Student: What surface does this nanobody cover on its target, the DUF86 domain-containing protein from Sulfobacillus?

The target is: MPKRDNVRTLTHIEEAVQRIKRWTERISHEEFLDDEIRQSAVIRQLEIIGEATGRLTVEFLRAYPNLPWNVMKSMRNLLIHGYDEVDIDMVWTTATTDIPQIHPPLQKLISEVRDG

The starting nanobody is: EVQLVESGGGLVQPGGSLRLSCAASGFRFKKYRMSWVRQAPGKGLEWIGRIISGGVPNYNPSLKSLVTISRDNSKNTLYLQMNSLRAEDTATYYCARAEGGSIFGPIDSLESLKYWGQGTTVTVSS

Computed backbone of the complex, before any changes:
Amino acid sequence: MPKRDNVRTLTHIEEAVQRIKRWTERISHEEFLDDEIRQSAVIRQLEIIGEATGRLTVEFLRAYPNLPWNVMKSMRNLLIHGYDEVDIDMVWTTATTDIPQIHPPLQKLISEVRDG
Amino acid sequence: EVQLVESGGGLVQPGGSLRLSCAASGFRFKKYRMSWVRQAPGKGLEWIGRIISGGVPNYNPSLKSLVTISRDNSKNTLYLQMNSLRAEDTATYYCARAEGGSIFGPIDSLESLKYWGQGTTVTVSS
Repeated sequence: MPKRDNVRTLTHIEEAVQRIKRWTERISHEEFLDDEIRQSAVIRQLEIIGEATGRLTVEFLRAYPNLPWNVMKSMRNLLIHGYDEVDIDMVWTTATTDIPQIHPPLQKLISEVRDG
Repeated sequence: EVQLVESGGGLVQPGGSLRLSCAASGFRFKKYRMSWVRQAPGKGLEWIGRIISGGVPNYNPSLKSLVTISRDNSKNTLYLQMNSLRAEDTATYYCARAEGGSIFGPIDSLESLKYWGQGTTVTVSS
């Protein structure tokens, strides 16, 4: 894949990360468990991250090992279990703990790729 | 207060079957992923499997053919069905509730299990 396509893909990943953070701030775990619309919105963004990460080339991923690419690619598969059941408790932890942890290194990577 | 109480353990002959129950209270049981874990005498903890709120189980591959995990959310009860039991299945069996479980960490790890029952002992002996 051309370098420009990787920058676009990374930007789409970051946009999904930003949406997840925005939609899960200022709410509690218990409120999230009851909010089916917000659950669905967050789940879709996690799926987008996984699919977009899958479009990055193996060469690119090897060059930038500071992000958990294998897990990011697997987000869709980890969230969907037999009969399309989703583990909402895991979605909450992913959205509120894991996703914010990848945002700063993702921003740094986008800047480096765009400038270099 | 989160409480988990296992029951249904006892003595069973090789080749036999046993169904364990775990009664849950003090939390919204139907919203949480639940797990079974066992510990054979003198051995470490062995994760058996987990079941999400929608009733879809996932198992330790080495035990998948021997066990079935189910739940009844209306009764706040978790079940473990064990069949074709062998002497090596002798253990104390625990139910546990996961605390969140990160996709960046071990999803099926014992470290994510924060609330545990007291256990029920299963002895497989002729």

Tutor: A mostly helical surface, with a hydrophobic patch and several acidic side chains. All structures and binding outcomes here are computed predictions, and none comes from an assay. Numbering runs sequentially along each chain, without an antibody scheme. Each design is compared with the baseline, the best so far.

Student: If the binder swaps K31D/I107V were adopted, would they be worth keeping?

Tutor: No, predicted binding declines. Binder K31 in CDR1 rests against target L33, while binder I107 in CDR3 has no steady partner. The variant cannot be placed reliably, but aspartate may be repelled by nearby target D34.

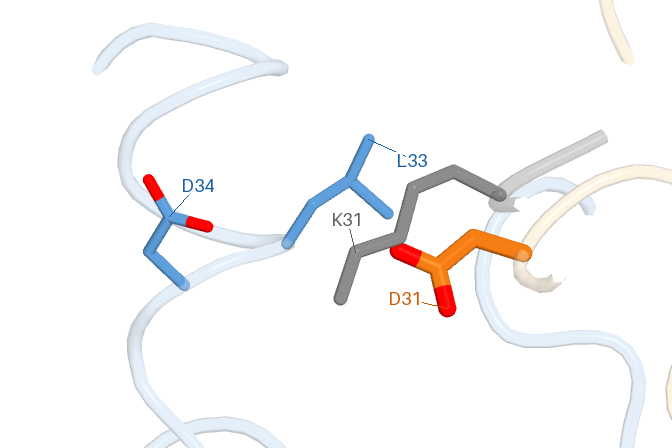
Binder K31D beside target L33 and D34, with the old side chain gray, the new one orange and target residues blue. Dashes in these pictures mark polar contacts in a single prediction; the text counts only contacts that most of the models share.

Student: Is binding lost with G100Y/F104W?

Tutor: Yes, it is predicted to decline, leaving no dependable pose. In the baseline's CDR3, G100 hydrogen-bonds through its backbone to target D89, and binder F104 lies against target P68, V71, M75 and D98. Both swaps add bulk, so either might crowd the interface.

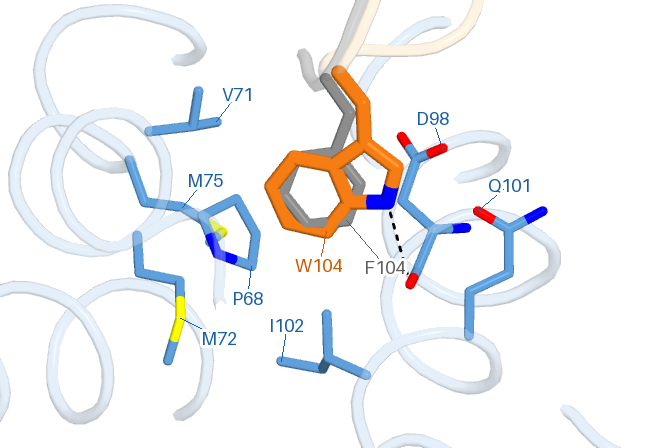
Binder F104W among target P68, V71, M75 and D98.

Student: Does R28T/R33A represent an improvement?

Tutor: No, a predicted regression, with an uncertain pose. These CDR1 arginines form salt bridges, R28 to target E30 and D34, and R33 to target D87. Losing those charge pairs may hurt, though neither swap can be blamed individually.

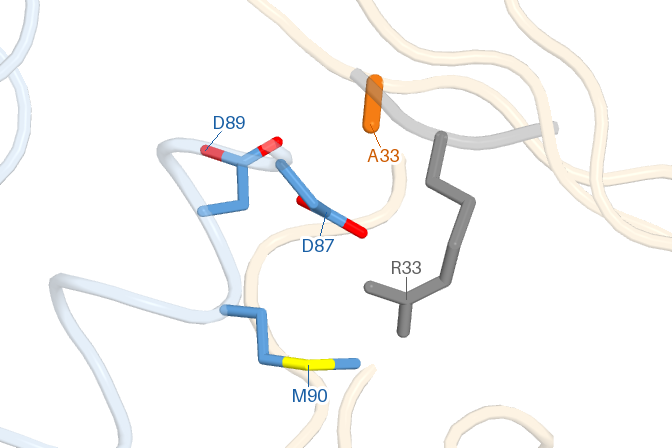
Binder R33A near target D87, D89 and M90.

Student: Is G101L/I103N likely to be harmful?

Tutor: Yes, harm is predicted. In CDR3, G101 only grazes target M90 and T93, but binder I103 nestles among target V71, M75, L78, M90 and T94. No trustworthy pose emerges, though polar asparagine seems poorly suited to that greasy patch.

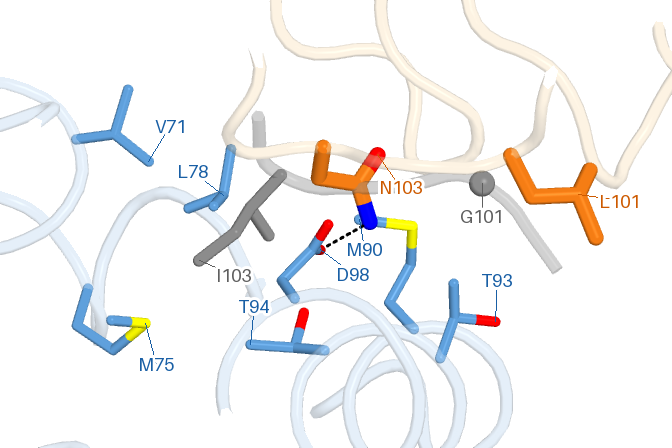
Binder G101L/I103N with target V71, M75, L78 and M90.

Student: With R33Y/G100M, would you expect a stronger or weaker binder?

Tutor: Weaker, by prediction. Tyrosine cannot reproduce binder R33's salt bridge to target D87, and methionine may restrict the binder's backbone where G100 bonds to target D89. The new contacts are too uncertain to tell.

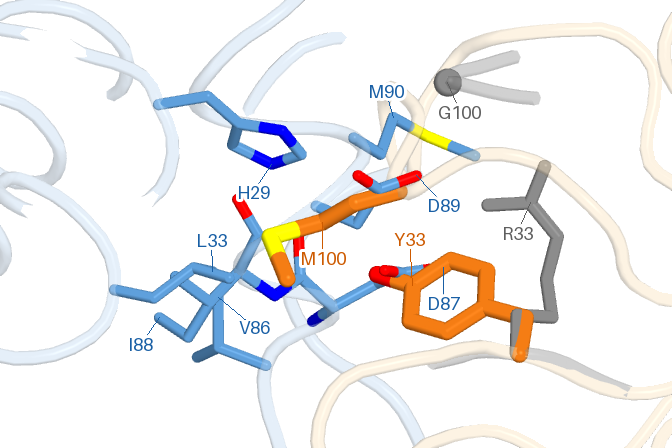
Binder R33Y/G100M laid onto the baseline's pose, near target D87 and D89.

Student: Should I52P/F104Y be avoided?

Tutor: Not necessarily; it is modelled as about neutral. In CDR2, proline meets target H81 where isoleucine meets target D87. Binder Y104 keeps target V71 and M75, trading P68 and D98 for L78. Binder R33 loses its salt bridge, while R28 gains a hydrogen bond to target E30's backbone. These exchanges may cancel, and the baseline stays.

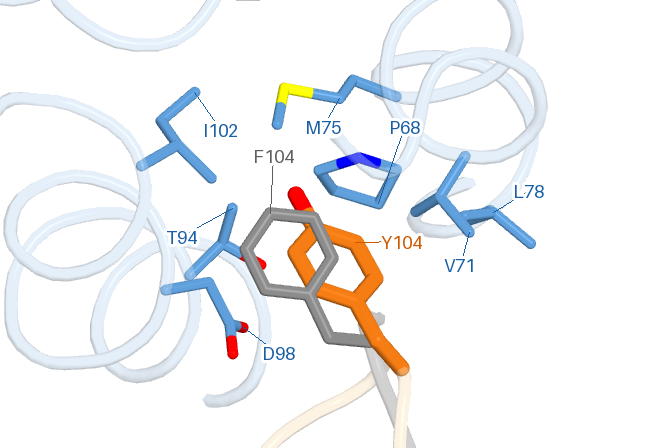
Binder F104Y beside target V71, M75 and L78.

Student: Would R33Y/I103L be worth keeping?

Tutor: No, computed binding declines, and the pose is unresolved. Leucine keeps binder position 103 hydrophobic for target M75 and L78, whereas tyrosine removes the charge facing target D87. That is the larger chemical change, but this design cannot separate their effects.

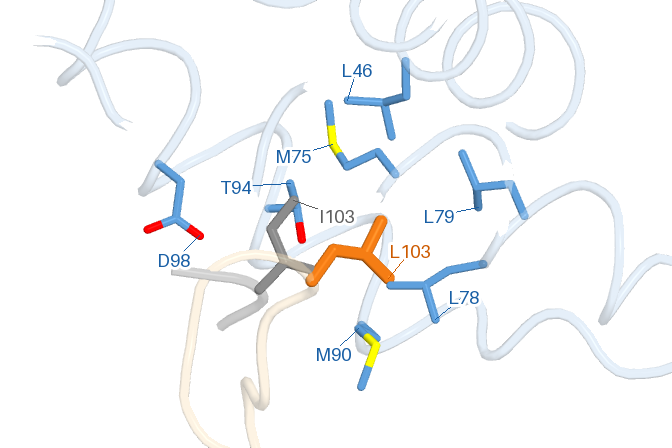
Binder I103L among target M75, L78, L79 and M90.

Student: Is binding lost with Y32T/R50T?

Tutor: Yes, predicted binding falls. Binder Y32 in CDR1 leans on target H29 and hydrogen-bonds to E30, while binder R50 in CDR2 makes no lasting contact. Threonine may lack the ring's reach, though there is no reliable structure to show it.

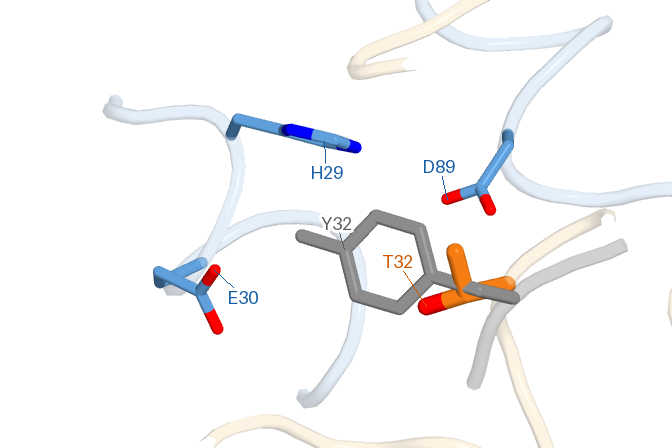
Binder Y32T near target H29, E30 and D89.

Student: Does S102R/F104Y improve binding?

Tutor: No, predicted binding is about the same, so the baseline stands. Binder S102's hydrogen bond to target D98 gives way to glancing arginine contacts, while binder Y104 keeps phenylalanine's partners. The pose shifts: binder I103 leaves target M75 and L78, and binder R33 exchanges its salt bridge for contacts with target D89, M90 and T93, perhaps compensating.

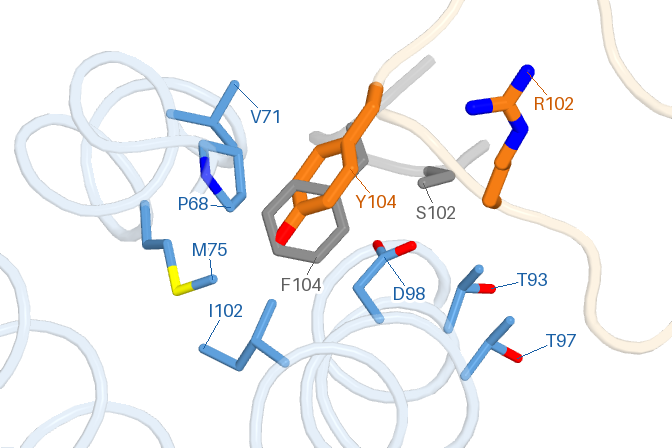
Binder S102R/F104Y with target P68, V71, T93 and D98.

Student: Is G101V/F104Y likely to be harmful?

Tutor: No, it is predicted to help, and becomes the baseline. Binder V101 settles against target M90, which glycine only brushes. Binder Y104 gives up target V71 and M75 but hydrogen-bonds to D98's backbone. Since F104Y also appears in the neutral designs, valine's added hydrophobic contact is a plausible explanation, though it is not isolated.

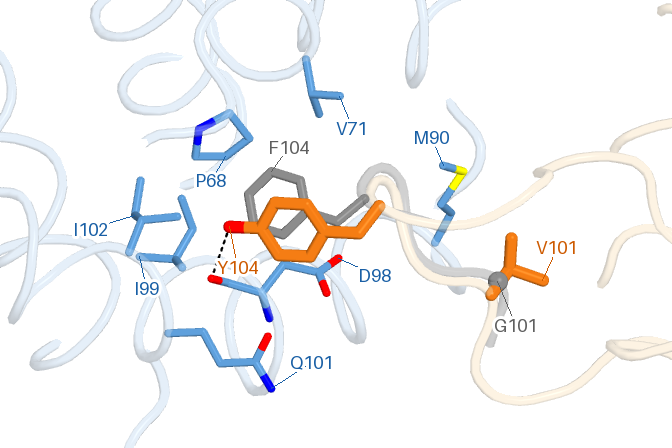
Binder G101V/F104Y beside target P68, M90 and D98.

Student: Would K31Y/S102N make a stronger or weaker binder?

Tutor: Weaker, in the model. Binder Y31 still touches target L33 but lacks lysine's hydrogen bond to its backbone, and binder Y32 loses contact with that leucine. Binder N102 meets target T93 and D98 without serine's hydrogen bond. Contact alone may not replace those polar links.

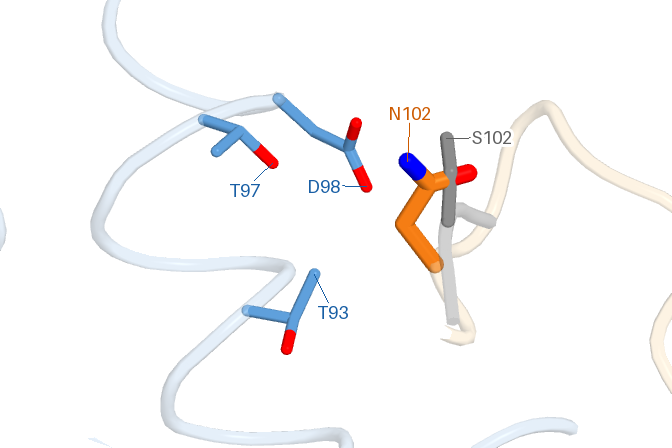
Binder S102N near target T93, T97 and D98.

Student: Should R33A/Y104F be avoided?

Tutor: No, it boosts predicted binding and is carried forward. Binder F104 gives up tyrosine's hydrogen bond but adds target V71, M72, M75 and T94, largely nonpolar company for a plain ring. Binder A33 loses the salt bridge to target D87, yet binder R50 takes it over, which may cushion the loss. Binder I103 also gains target L79 and a backbone hydrogen bond to T94.

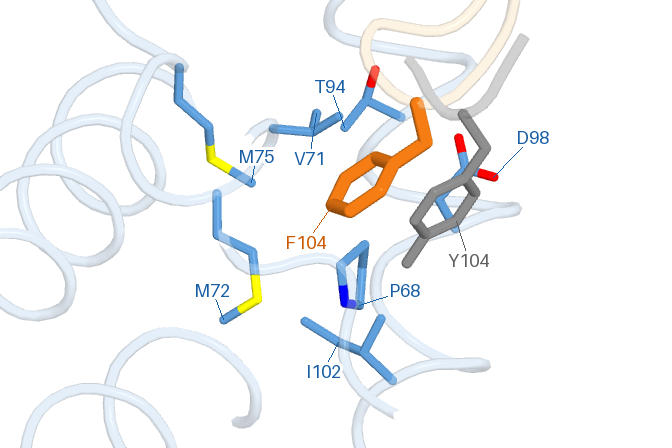
Binder Y104F among target P68, V71, M72 and M75.

Student: If R50L/G100A were adopted, would it be worth keeping?

Tutor: No, predicted binding drops sharply, with no credible pose. With alanine at binder position 33, removing R50 probably leaves target D87 without a positive partner. Binder G100 only skims target T93, but alanine could also restrict the loop's shape.

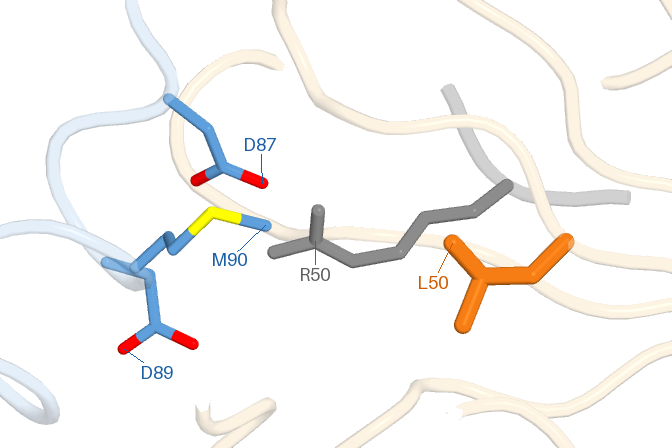
Binder R50L near target D87, D89 and M90.

Student: Is binding lost with I52S/I107L?

Tutor: Yes, modelled binding declines. Binder I52 contacts target E85 and D87, and the smaller serine keeps only D87. Binder L107 meets target M90 more fully than isoleucine does, apparently without offsetting the losses: binder Y32 also leaves target L33, and binder F104 leaves target M72.

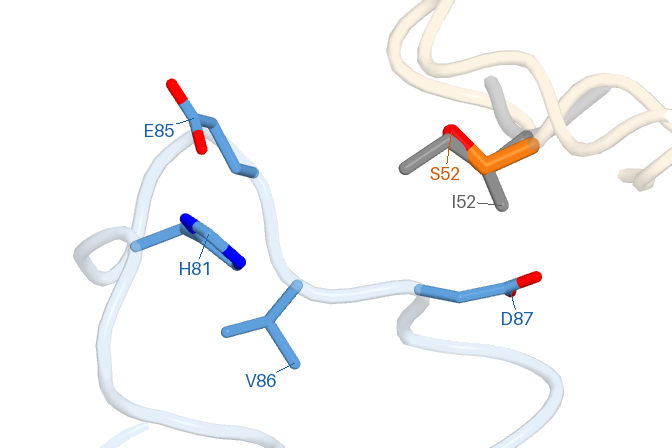
Binder I52S beside target E85, V86 and D87.

Student: Is Y32G/R50V an improvement?

Tutor: No, a large predicted regression. Glycine removes the ring that meets target H29, E30 and L33, and valine removes the salt bridge to target D87. Stripping both sites may explain why no convincing pose remains.

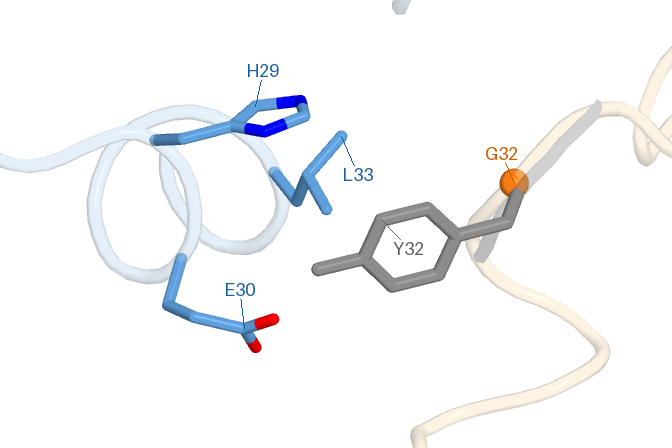
Binder Y32G laid onto the baseline's pose, near target H29, E30 and L33.

Student: Is A33R/I103L likely to harm binding?

Tutor: No, a large benefit is predicted, making this the baseline. Unlike alanine, binder R33 forms a salt bridge with target D87 and hydrogen-bonds to E85's backbone. Binder L103 trades target V71 for V86 and keeps isoleucine's other partners. Binder I52 and V56 gain target D84, while binder Y32 exchanges target E30 and L33 for D89. Charge pairing and leucine's shape may both contribute, but the decline with R33Y/I103L shows that leucine does not guarantee a gain.

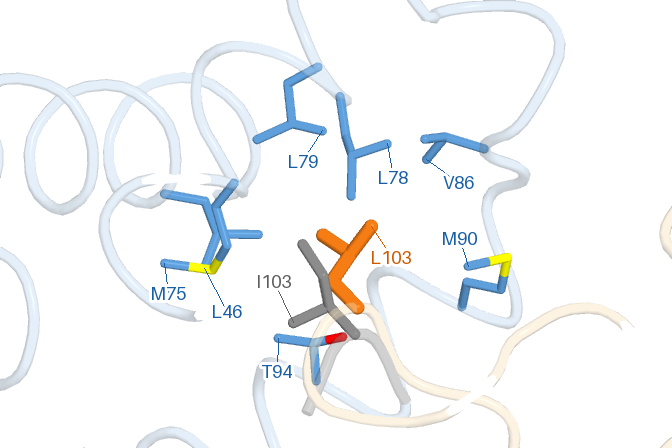
Binder I103L among target M75, L78, L79 and V86.

Student: Would R33K/S102E give a stronger or weaker binder?

Tutor: Much weaker, by prediction, with no settled pose. Lysine keeps the charge but lacks arginine's broad hydrogen-bonding group for target E85 and D87. Glutamate replaces a small serine that fits against target T93 and T94 and bonds to D98, so it may bring crowding and repulsion.

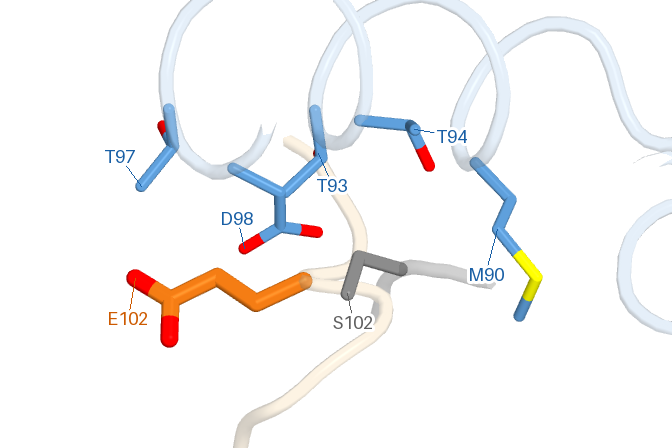
Binder S102E near target T93, T94 and D98.

Student: Should I52Y/V101M be avoided?

Tutor: Yes, predicted binding drops steeply. Binder M101 only grazes target D89, M90 and T93, whereas compact valine sits against M90. Yet binder Y52 keeps target D84 and adds E85, binder R33 gains a backbone hydrogen bond with target D87, and binder I107 reaches target L78. The contacts do not readily explain so large a drop.

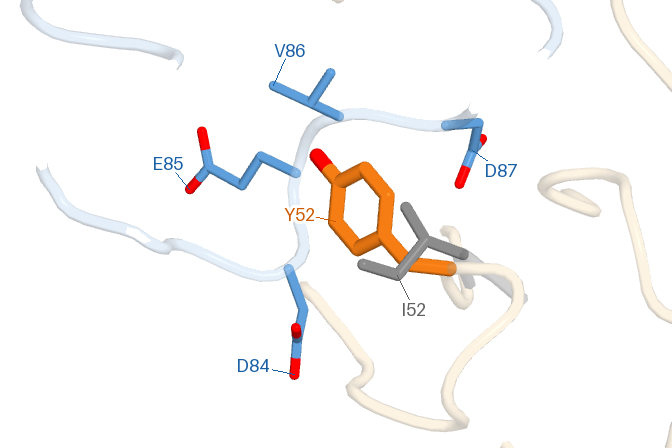
Binder I52Y beside target D84, E85 and D87.

Student: Which design is best overall?

Tutor: The one produced by A33R/I103L. Positions 33 and 104 are back to their starting residues, so it differs from the start only by G101V/I103L. It is predicted to bind far better, with a confidently modelled interface.

Its sequence is: EVQLVESGGGLVQPGGSLRLSCAASGFRFKKYRMSWVRQAPGKGLEWIGRIISGGVPNYNPSLKSLVTISRDNSKNTLYLQMNSLRAEDTATYYCARAEGVSLFGPIDSLESLKYWGQGTTVTVSS

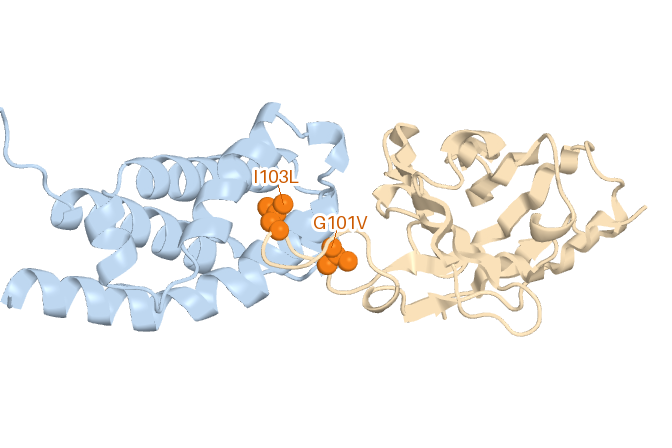
The whole final complex, with the target pale blue, the binder pale orange and the G101V/I103L side chains as orange spheres.

Student: What does this target want from a binder?

Tutor: The predictions favor a hydrophobic CDR3: compact V101 against target M90, binder L103 among target M75, L78, L79 and V86, and binder F104 across target P68, V71, M72 and M75. Between them, the binder's small S102 hydrogen-bonds to target D98.

Around that core, they favor arginines facing acids, with binder R28 at target E30 and D34, and binder R33 at target D87, where binder R50 can stand in. The binder's K31, aromatic Y32 and aliphatic I52 complete the rim, against target L33, H29 and D84 respectively.

They disfavor acidic residues at binder positions 31 and 102, a polar one at 103, long ones at 101, replacing G100, shrinking Y32, and removing both arginines available to target D87. Because the swaps come in pairs, each of these preferences remains an inference.